The binder covered a surface of peptide deformylase from a Chloroflexota bacterium that was made mostly of loops, with a few helical residues. Aromatic and aliphatic side chains offered hydrophobic contacts there, while arginines and aspartates offered polar ones. The binder was a nanobody (VHH), and residues were numbered sequentially along each chain.

Target sequence: MTVHRIHPIDHPMLRRKASRIGRVTPDIRVFVEDMVETMVANHGVGLAAPQIGRPWRVIVLDADGESVAIINPEIVRQAGSVTAEEGCLSFPNWFGPVTRYQTVTVKGSNADGKEVRYRLRDLAARVVQHEIDHLDGIIFIDRLTDPSLLRFVDPRSPEAERLHVS

Starting nanobody: QVQLQESGGGLVQAGGSLRLSCAASGSIAKIILAGWYRQAPGKEREFVAAINNNGDTYYADSVKGRFTISRDNAKNTVYLQMNSLKPEDTAVYYCAVFELKPGFSIYWGQGTQVTVSS

Folding the sequences together gives this model.
Amino acid sequence: MTVHRIHPIDHPMLRRKASRIGRVTPDIRVFVEDMVETMVANHGVGLAAPQIGRPWRVIVLDADGESVAIINPEIVRQAGSVTAEEGCLSFPNWFGPVTRYQTVTVKGSNADGKEVRYRLRDLAARVVQHEIDHLDGIIFIDRLTDPSLLRFVDPRSPEAERLHVS
Amino acid sequence: QVQLQESGGGLVQAGGSLRLSCAASGSIAKIILAGWYRQAPGKEREFVAAINNNGDTYYADSVKGRFTISRDNAKNTVYLQMNSLKPEDTAVYYCAVFELKPGFSIYWGQGTQVTVSS
Repeated sequence: MTVHRIHPIDHPMLRRKASRIGRVTPDIRVFVEDMVETMVANHGVGLAAPQIGRPWRVIVLDADGESVAIINPEIVRQAGSVTAEEGCLSFPNWFGPVTRYQTVTVKGSNADGKEVRYRLRDLAARVVQHEIDHLDGIIFIDRLTDPSLLRFVDPRSPEAERLHVS
Repeated sequence: QVQLQESGGGLVQAGGSLRLSCAASGSIAKIILAGWYRQAPGKEREFVAAINNNGDTYYADSVKGRFTISRDNAKNTVYLQMNSLKPEDTAVYYCAVFELKPGFSIYWGQGTQVTVSS
């Protein structure tokens, strides 16, 4: 029910390794709801818990208009390679090319504490890799193919409408 | 450790000009992007302008055509020429330097006050 302030990209929380969740408590479920609300309010396609101040291994992503939460996410298979523009809600309007696996299989738990396993491709695969990096203190800028290609994109421009922000 | 020294702020009448400088010193690996942000009282820090090591420049909509960013790589210094200043430009201006190392780092200056009187 609460939209949280998103930490800027240089906030120390984004350089910490996040902690695993042992048991999915009611407090964690509420926080997952808050993460989804925060992602949606900011028009993002992904969000990691450290971005809103919790050093927990929790991510959310938008999968074709449906919000998905993954607790203790772990990539267990990957294939292919795609280079595309990435941006981050913690660094508004800056984008650069990042190479990711085209497909991944991710396991973890959902907000009800049940084990889940997702096979993701293309945008969803990119987003989940981006969000898992946040849990390990890695930001997309660390993975740029060429750091000089980091560029500002005017939020009112047509190009901004075609870009996805995690 | 990178240290940033801003200079050139001050009080100016609307329509006037100022030139800000930001000199980087200390243990500098490689600056890949440098720029300016500003913060007015009671507002969030906002982007103003940036320049990368290819010489590409970027500007916030509110300053396009009035502000020009440039750099002198030999001096590790970035400049912001601010023309046609408006009272709305009143803020503390912060230099930001983006450094590539093992990991990515942003360094901030302490800020320089720009006050534009009407």

All structures and outcomes were computed rather than measured, each effect coming from a comparison of predicted interfaces. Every design was made from, and judged against, the best sequence so far, called the reference.

The starting nanobody used both its complementarity-determining regions (CDRs) and its framework. Framework F47 lay against target W94 and F152, while binder E44, D61 and K64 formed salt bridges with target R5, R156 and D154, respectively.

## Design 1

F98N+L100T+F104Q altered CDR3. Binder F98 had touched target F91, L100 had touched P147, and F104 had rested on I139 and I141, with backbone hydrogen bonds to R15 and D142. Modeling suggested much looser binding than for the starting sequence. No reliable pose emerged. Making these hydrophobic residues polar probably removed needed packing, although their effects could not be separated.

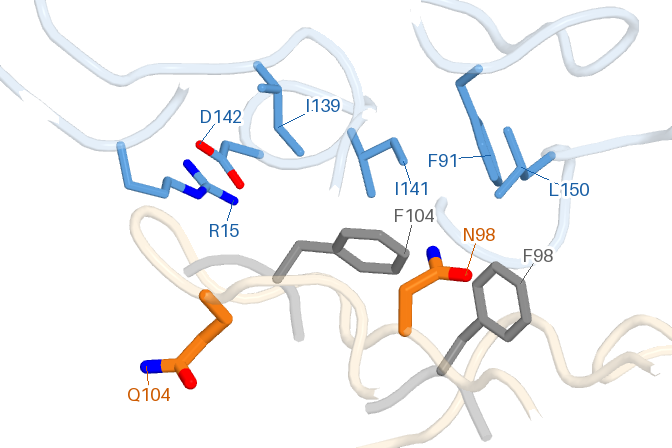
F104Q and F98N (old side chains gray, new orange) with target R15, F91, I139, I141 and D142 (blue). Dashes in these pictures mark polar contacts in a single prediction; the discussion ignores those that don't recur across predictions.

## Design 2

G103K replaced a CDR3 glycine that had only grazed target R15 and D142. The predicted effect on binding was a large improvement, and this design became the reference. The lysine lay against R15 despite their like charges. Binder L100 gained contact with target I141 and F104 with F91, while N52 lost its hydrogen bond to the S148 backbone. Added packing, or a less flexible loop, may have outweighed the repulsion.

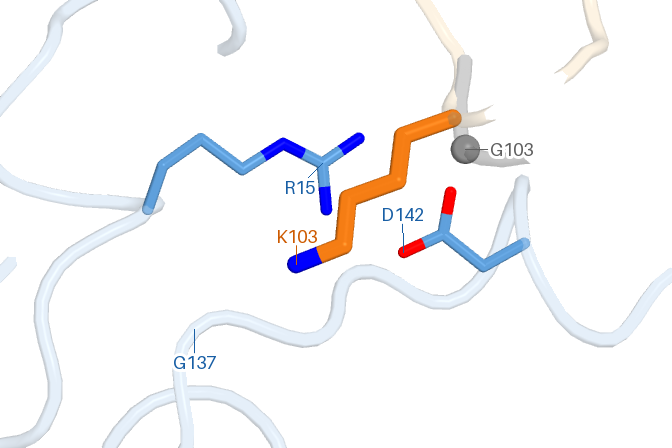
G103K with target R15, G137 and D142.

## Design 3

I32T+F98Y+L100V changed CDR1 I32, which had contacted target P147, and CDR3 F98 and L100, the former against target F91 and the latter against I141 and P147. The nanobody was predicted to bind less readily. Y98 kept F91, but T32 only brushed P147, V100 lost I141, and binder L33 lost target L150. Smaller side chains may have fitted less closely around P147.

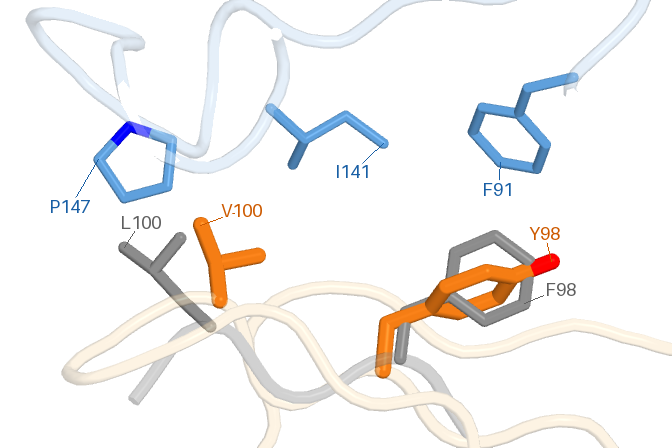
L100V and F98Y with target F91, I141 and P147.

## Design 4

Before N52S+Y58H+L100I, CDR2 N52 had grazed target S148, CDR2 Y58 had covered W94, R151 and F152, and L100 had met I141 and P147. Predicted binding suffered. S52 had no persistent partner, H58 lost W94, and I100 lost I141. The smaller, polar histidine ring may have suited target R151 and F152 less well, but it was not tested alone.

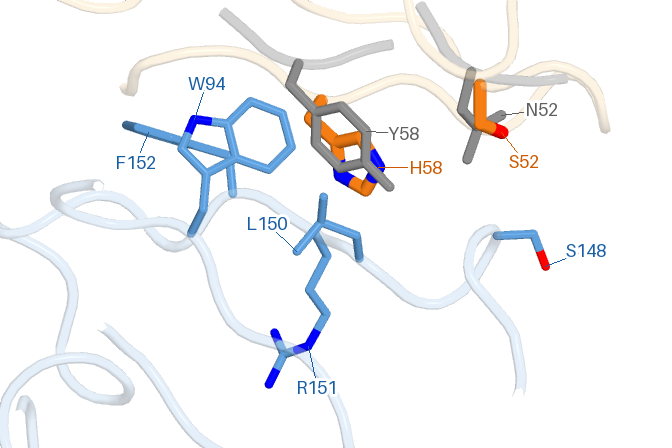
Y58H and N52S with target W94, S148, R151 and F152.

## Design 5

K30W+Y59R+F98I replaced CDR1 K30, which had no stable contact, CDR2 Y59, which had skimmed target F152, and F98, which had met target F91. Binding was computed to be much weaker. W30 and R59 contributed little contact, and I98 still reached F91. However, binder L33 lost target L150, L100 lost I141, and F104 lost its backbone hydrogen bond to R15, suggesting a disturbance beyond the substituted sites.

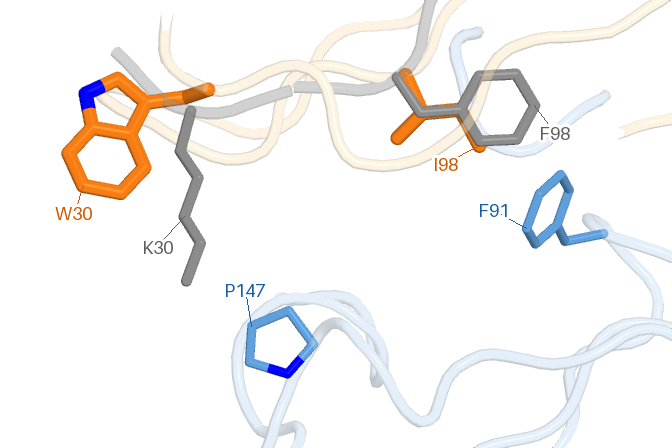
F98I and K30W with target F91 and P147.

## Design 6

I32F+N52A+N54D changed the isoleucine against target P147 and the CDR2 asparagines that had lightly touched target S148. Upon substitution, the complex was predicted to form far less readily. F32 reached both P147 and L150, but A52 and D54 held no contact, and binder L100 lost target I141. The bulkier ring may have displaced neighboring residues, or the asparagines may have mattered more than their light contacts implied.

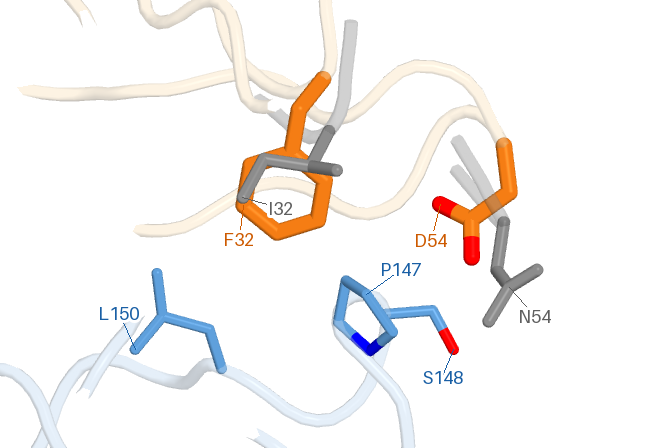
I32F and N54D with target P147, S148 and L150.

## Design 7

K30N+Y58F+L100K replaced the unengaged K30, the Y58 ring on target W94, R151 and F152, and L100 on target I141 and P147. The modeled complex suggested tighter binding, and all three substitutions entered the reference. F58 retained R151 and F152, and K100 retained P147. Binder N52 and N54 gained hydrogen bonds to target S148, and D61 a backbone hydrogen bond to D154, although L33 lost L150. These bonds may have more than repaid the lost packing.

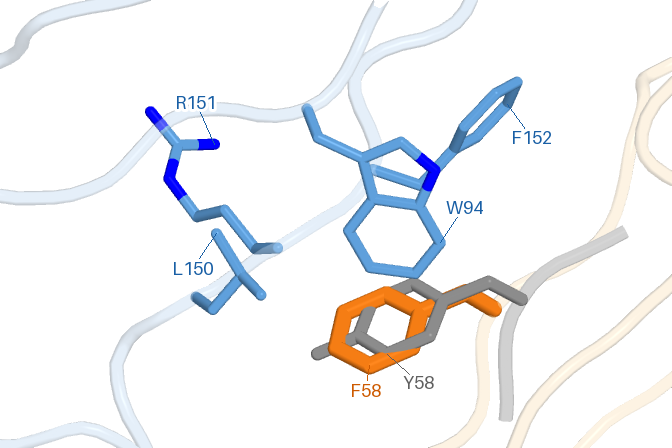
Y58F with target W94, L150, R151 and F152.

## Design 8

F58L alone removed the CDR2 ring that had lain against target R151 and F152. The effect was a large reduction in predicted binding. Leucine touched target W94 and R151 but not F152, and binder K103 no longer held its charge near target R15. A flat aromatic face probably matched the arginine and phenylalanine better than a branched chain did.

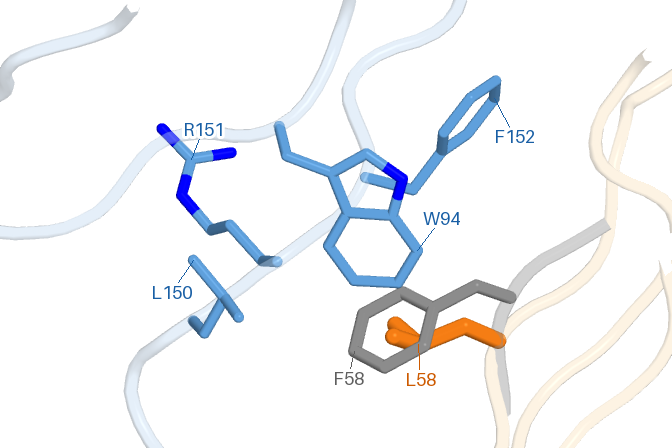
F58L with target W94, L150, R151 and F152.

## Design 9

F98N+K100E+F104L altered CDR3, where F98 now touched target F91, W94 and L150, and K100 touched P147. Binder F104 had contacted F91, I139 and I141, with a backbone hydrogen bond to R15. The nanobody was expected to bind far less readily and could not be placed with confidence. Design 1 had also contained F98N, which suggested, without isolating it, a need for hydrophobic bulk there.

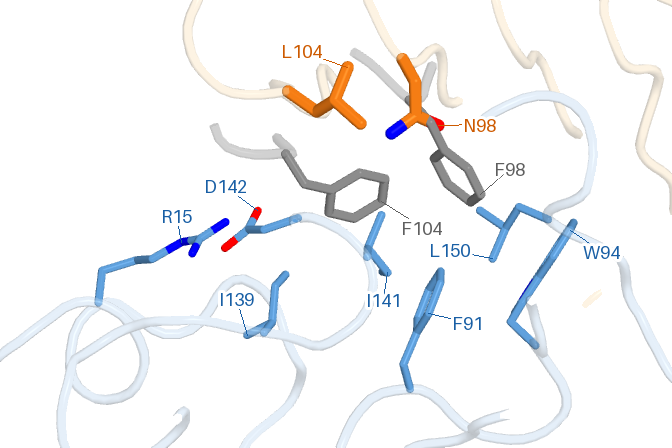
F104L and F98N, laid onto the reference pose, with target R15, F91, W94, I139, I141 and L150.

## Design 10

I32V+L33G+F98Y changed CDR1 I32 and L33, which had met target P147 and W94, respectively, and F98, which had met F91, W94 and L150. Predicted binding suffered greatly, and the pose was too uncertain to assign contacts. Glycine may have left W94 uncovered and loosened CDR1, though the other substitutions could also have contributed.

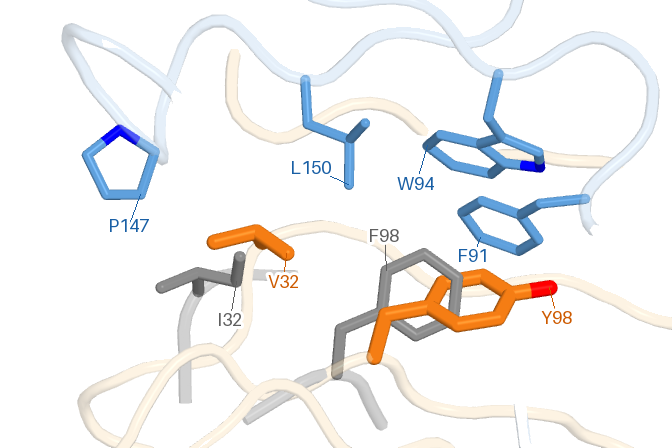
F98Y and I32V with target F91, W94, P147 and L150.

## Design 11

L33V+K103Q+F104Y replaced L33 on target W94, K103 on target R15, and F104 on target F91, I139 and I141. Computed binding was much looser than that of the reference. V33 and Q103 kept their partners. Y104 exchanged F91 for I9 and added a backbone hydrogen bond to D142, while binder I106 gained I9 and F98 lost L150. Poorer hydrophobic fit may have outweighed both the new contacts and the relief of repulsion at R15.

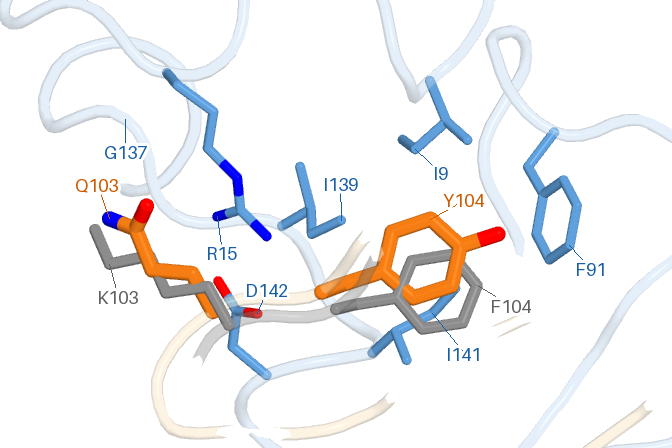
F104Y and K103Q with target I9, R15, F91, I139 and I141.

## Design 12

I32A+F98W+K100D changed binder I32 and K100, both against target P147, and F98, which had spanned target F91, W94 and L150. With these substitutions, the complex was expected to form less readily. A32 and D100 still reached P147, but W98 retained only F91. The larger indole possibly could not settle where phenylalanine had fitted.

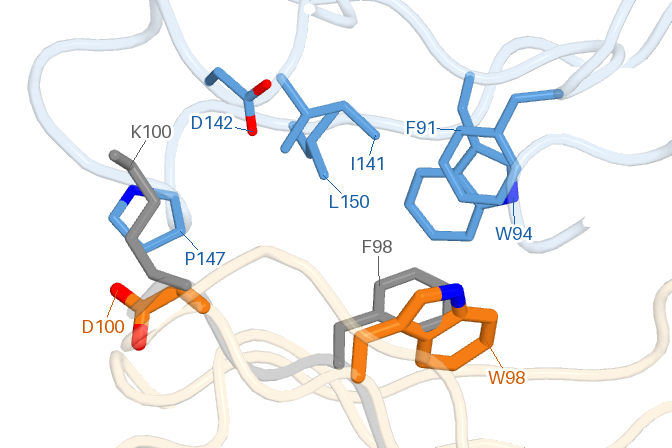
F98W and K100D with target F91, W94, P147 and L150.

## Design 13

F58V put a small, branched side chain in place of the ring against target R151 and F152. The modeled complex indicated much looser binding. Valine kept only F152, and binder N52 and N54 lost their hydrogen bonds to target S148. Together with F58L, this suggested that hydrophobicity alone was insufficient and that the ring might also help to position CDR2.

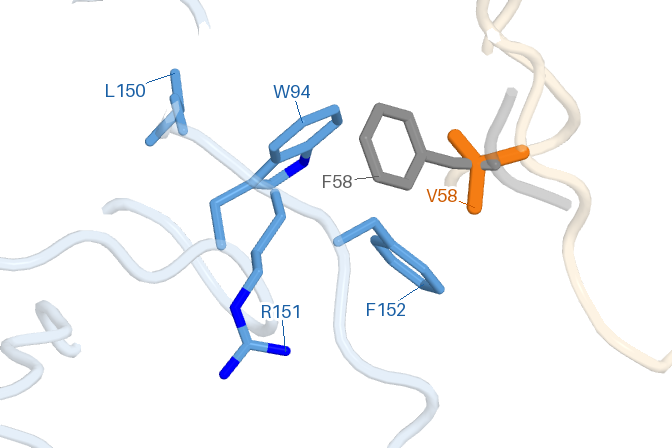
F58V with target W94, L150, R151 and F152.

## Design 14

Before N52V+Y59K+K103R, binder N52 had bonded to the backbone of target S148, Y59 had grazed F152 and D154, and K103 had lain against R15. The predicted effect was a reduction in binding. V52 touched S148 without a hydrogen bond, and N54 lost its own bond to that serine. K59 only skimmed F152, while R103 reproduced the lysine's contacts. The missing bonds may have contributed, but the contacts did not settle the cause.

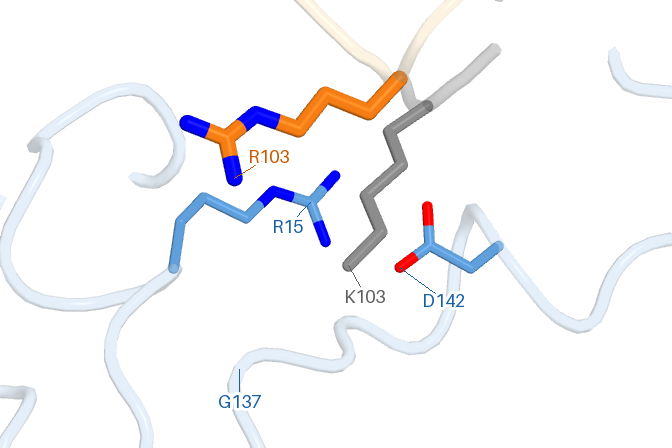
K103R with target R15, G137 and D142.

## Design 15

N54F+Y59R+F104L replaced N54, hydrogen-bonded to target S148, Y59, close to target F152 and D154, and F104, against target F91, I139 and I141. The nanobody was predicted to bind about as before, and the reference was retained. F54 rested on S148, while L104 kept both isoleucines and made backbone hydrogen bonds to R15 and D142. Binder K103 gained contact with D142, but Y37, N52 and D61 lost hydrogen bonds. Leucine thus appeared tolerable at 104, at least in this combination.

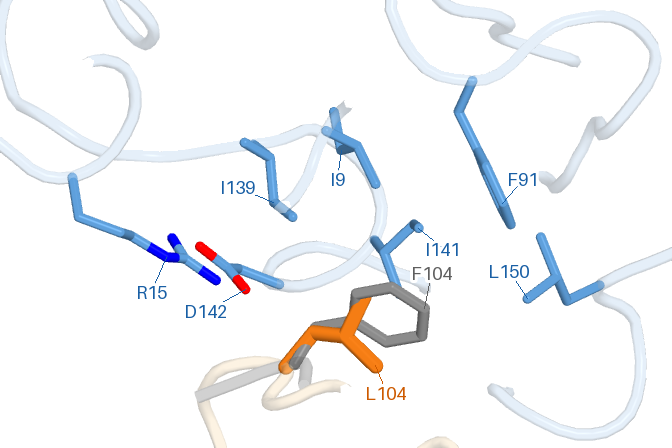
F104L with target R15, F91, I139, I141 and D142.

## Design 16

A34M+P102K+S105R changed one CDR1 and two CDR3 residues, none of which had a lasting target contact. Predicted binding improved greatly, and this design became the reference. K102 only grazed target D142, and M34 and R105 remained unengaged. Binder K64 regained its salt bridge with target D154 as D61 lost contacts there, and F104 regained its backbone hydrogen bond to D142. Direct contacts explained little; altered loop shape or attraction to the target's aspartates may have helped.

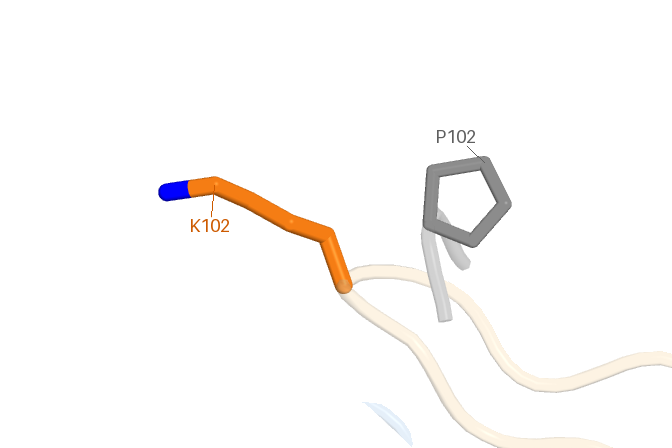
P102K, with the old binder laid onto the new pose and no target residue near enough to draw.

## Design 17

F58Q+F104L+I106H replaced F58 on target R151 and F152, F104 on target F91, I139 and I141, and CDR3 I106, which had brushed target I9, D10 and F91. Binding was computed to be far weaker, with no dependable pose. Because F104L had been tolerated in design 15, loss of the ring at 58 was a plausible cause, although I106H could not be excluded.

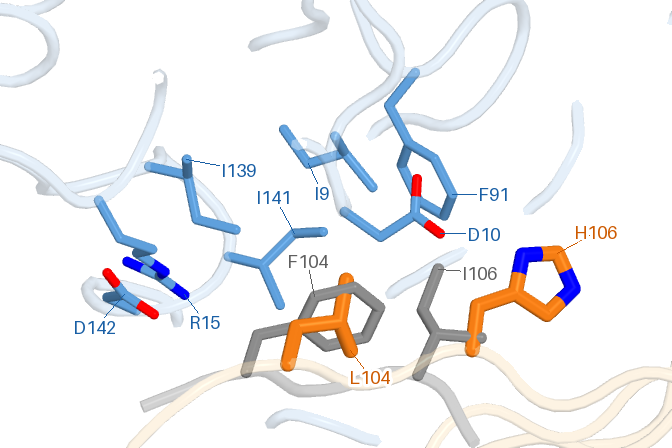
F104L and I106H with target I9, D10, F91, I139 and I141.

## Final sequence and preferences of the target

Design 16 was the best overall, with predicted binding far stronger than at the start. It carried K30N+A34M+Y58F+L100K+P102K+G103K+S105R.

Final nanobody: QVQLQESGGGLVQAGGSLRLSCAASGSIANIILMGWYRQAPGKEREFVAAINNNGDTFYADSVKGRFTISRDNAKNTVYLQMNSLKPEDTAVYYCAVFEKKKKFRIYWGQGTQVTVSS

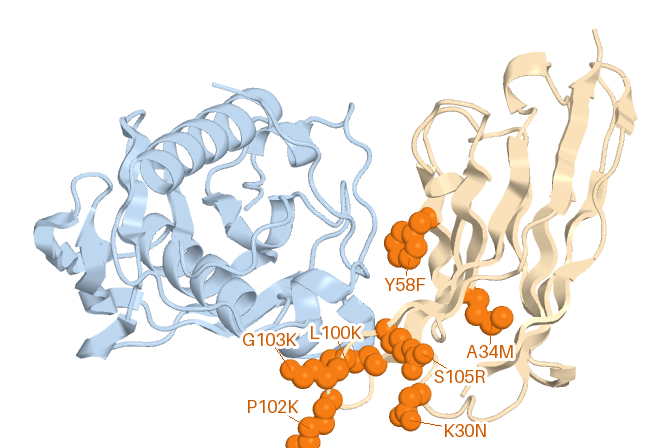
The final complex, with the target pale blue, the binder pale orange and side chains differing from the start as orange spheres.

The predictions favored a hydrophobic interface, with binder F58 against target R151 and F152, F98 against F91, W94 and L150, and F104 against F91, I139 and I141. Binder L33 and F47 also covered W94, while I32 and K100 met P147. The framework, never varied, supplied salt bridges through E44, D61 and K64, and hydrogen bonds from Y37 to target W94 and from W108 to target D10.

Position 58 favored a six-membered aromatic ring, position 103 favored lysine over glycine despite the nearby arginine, and position 104 appeared to need a nonpolar side chain. M34, K102 and R105 were favored as a group. The clearest change to avoid was an aliphatic residue at 58. Every design that replaced I32, L33 or F98 was also predicted to bind worse, although always alongside other substitutions, so the predictions favored keeping those hydrophobic residues.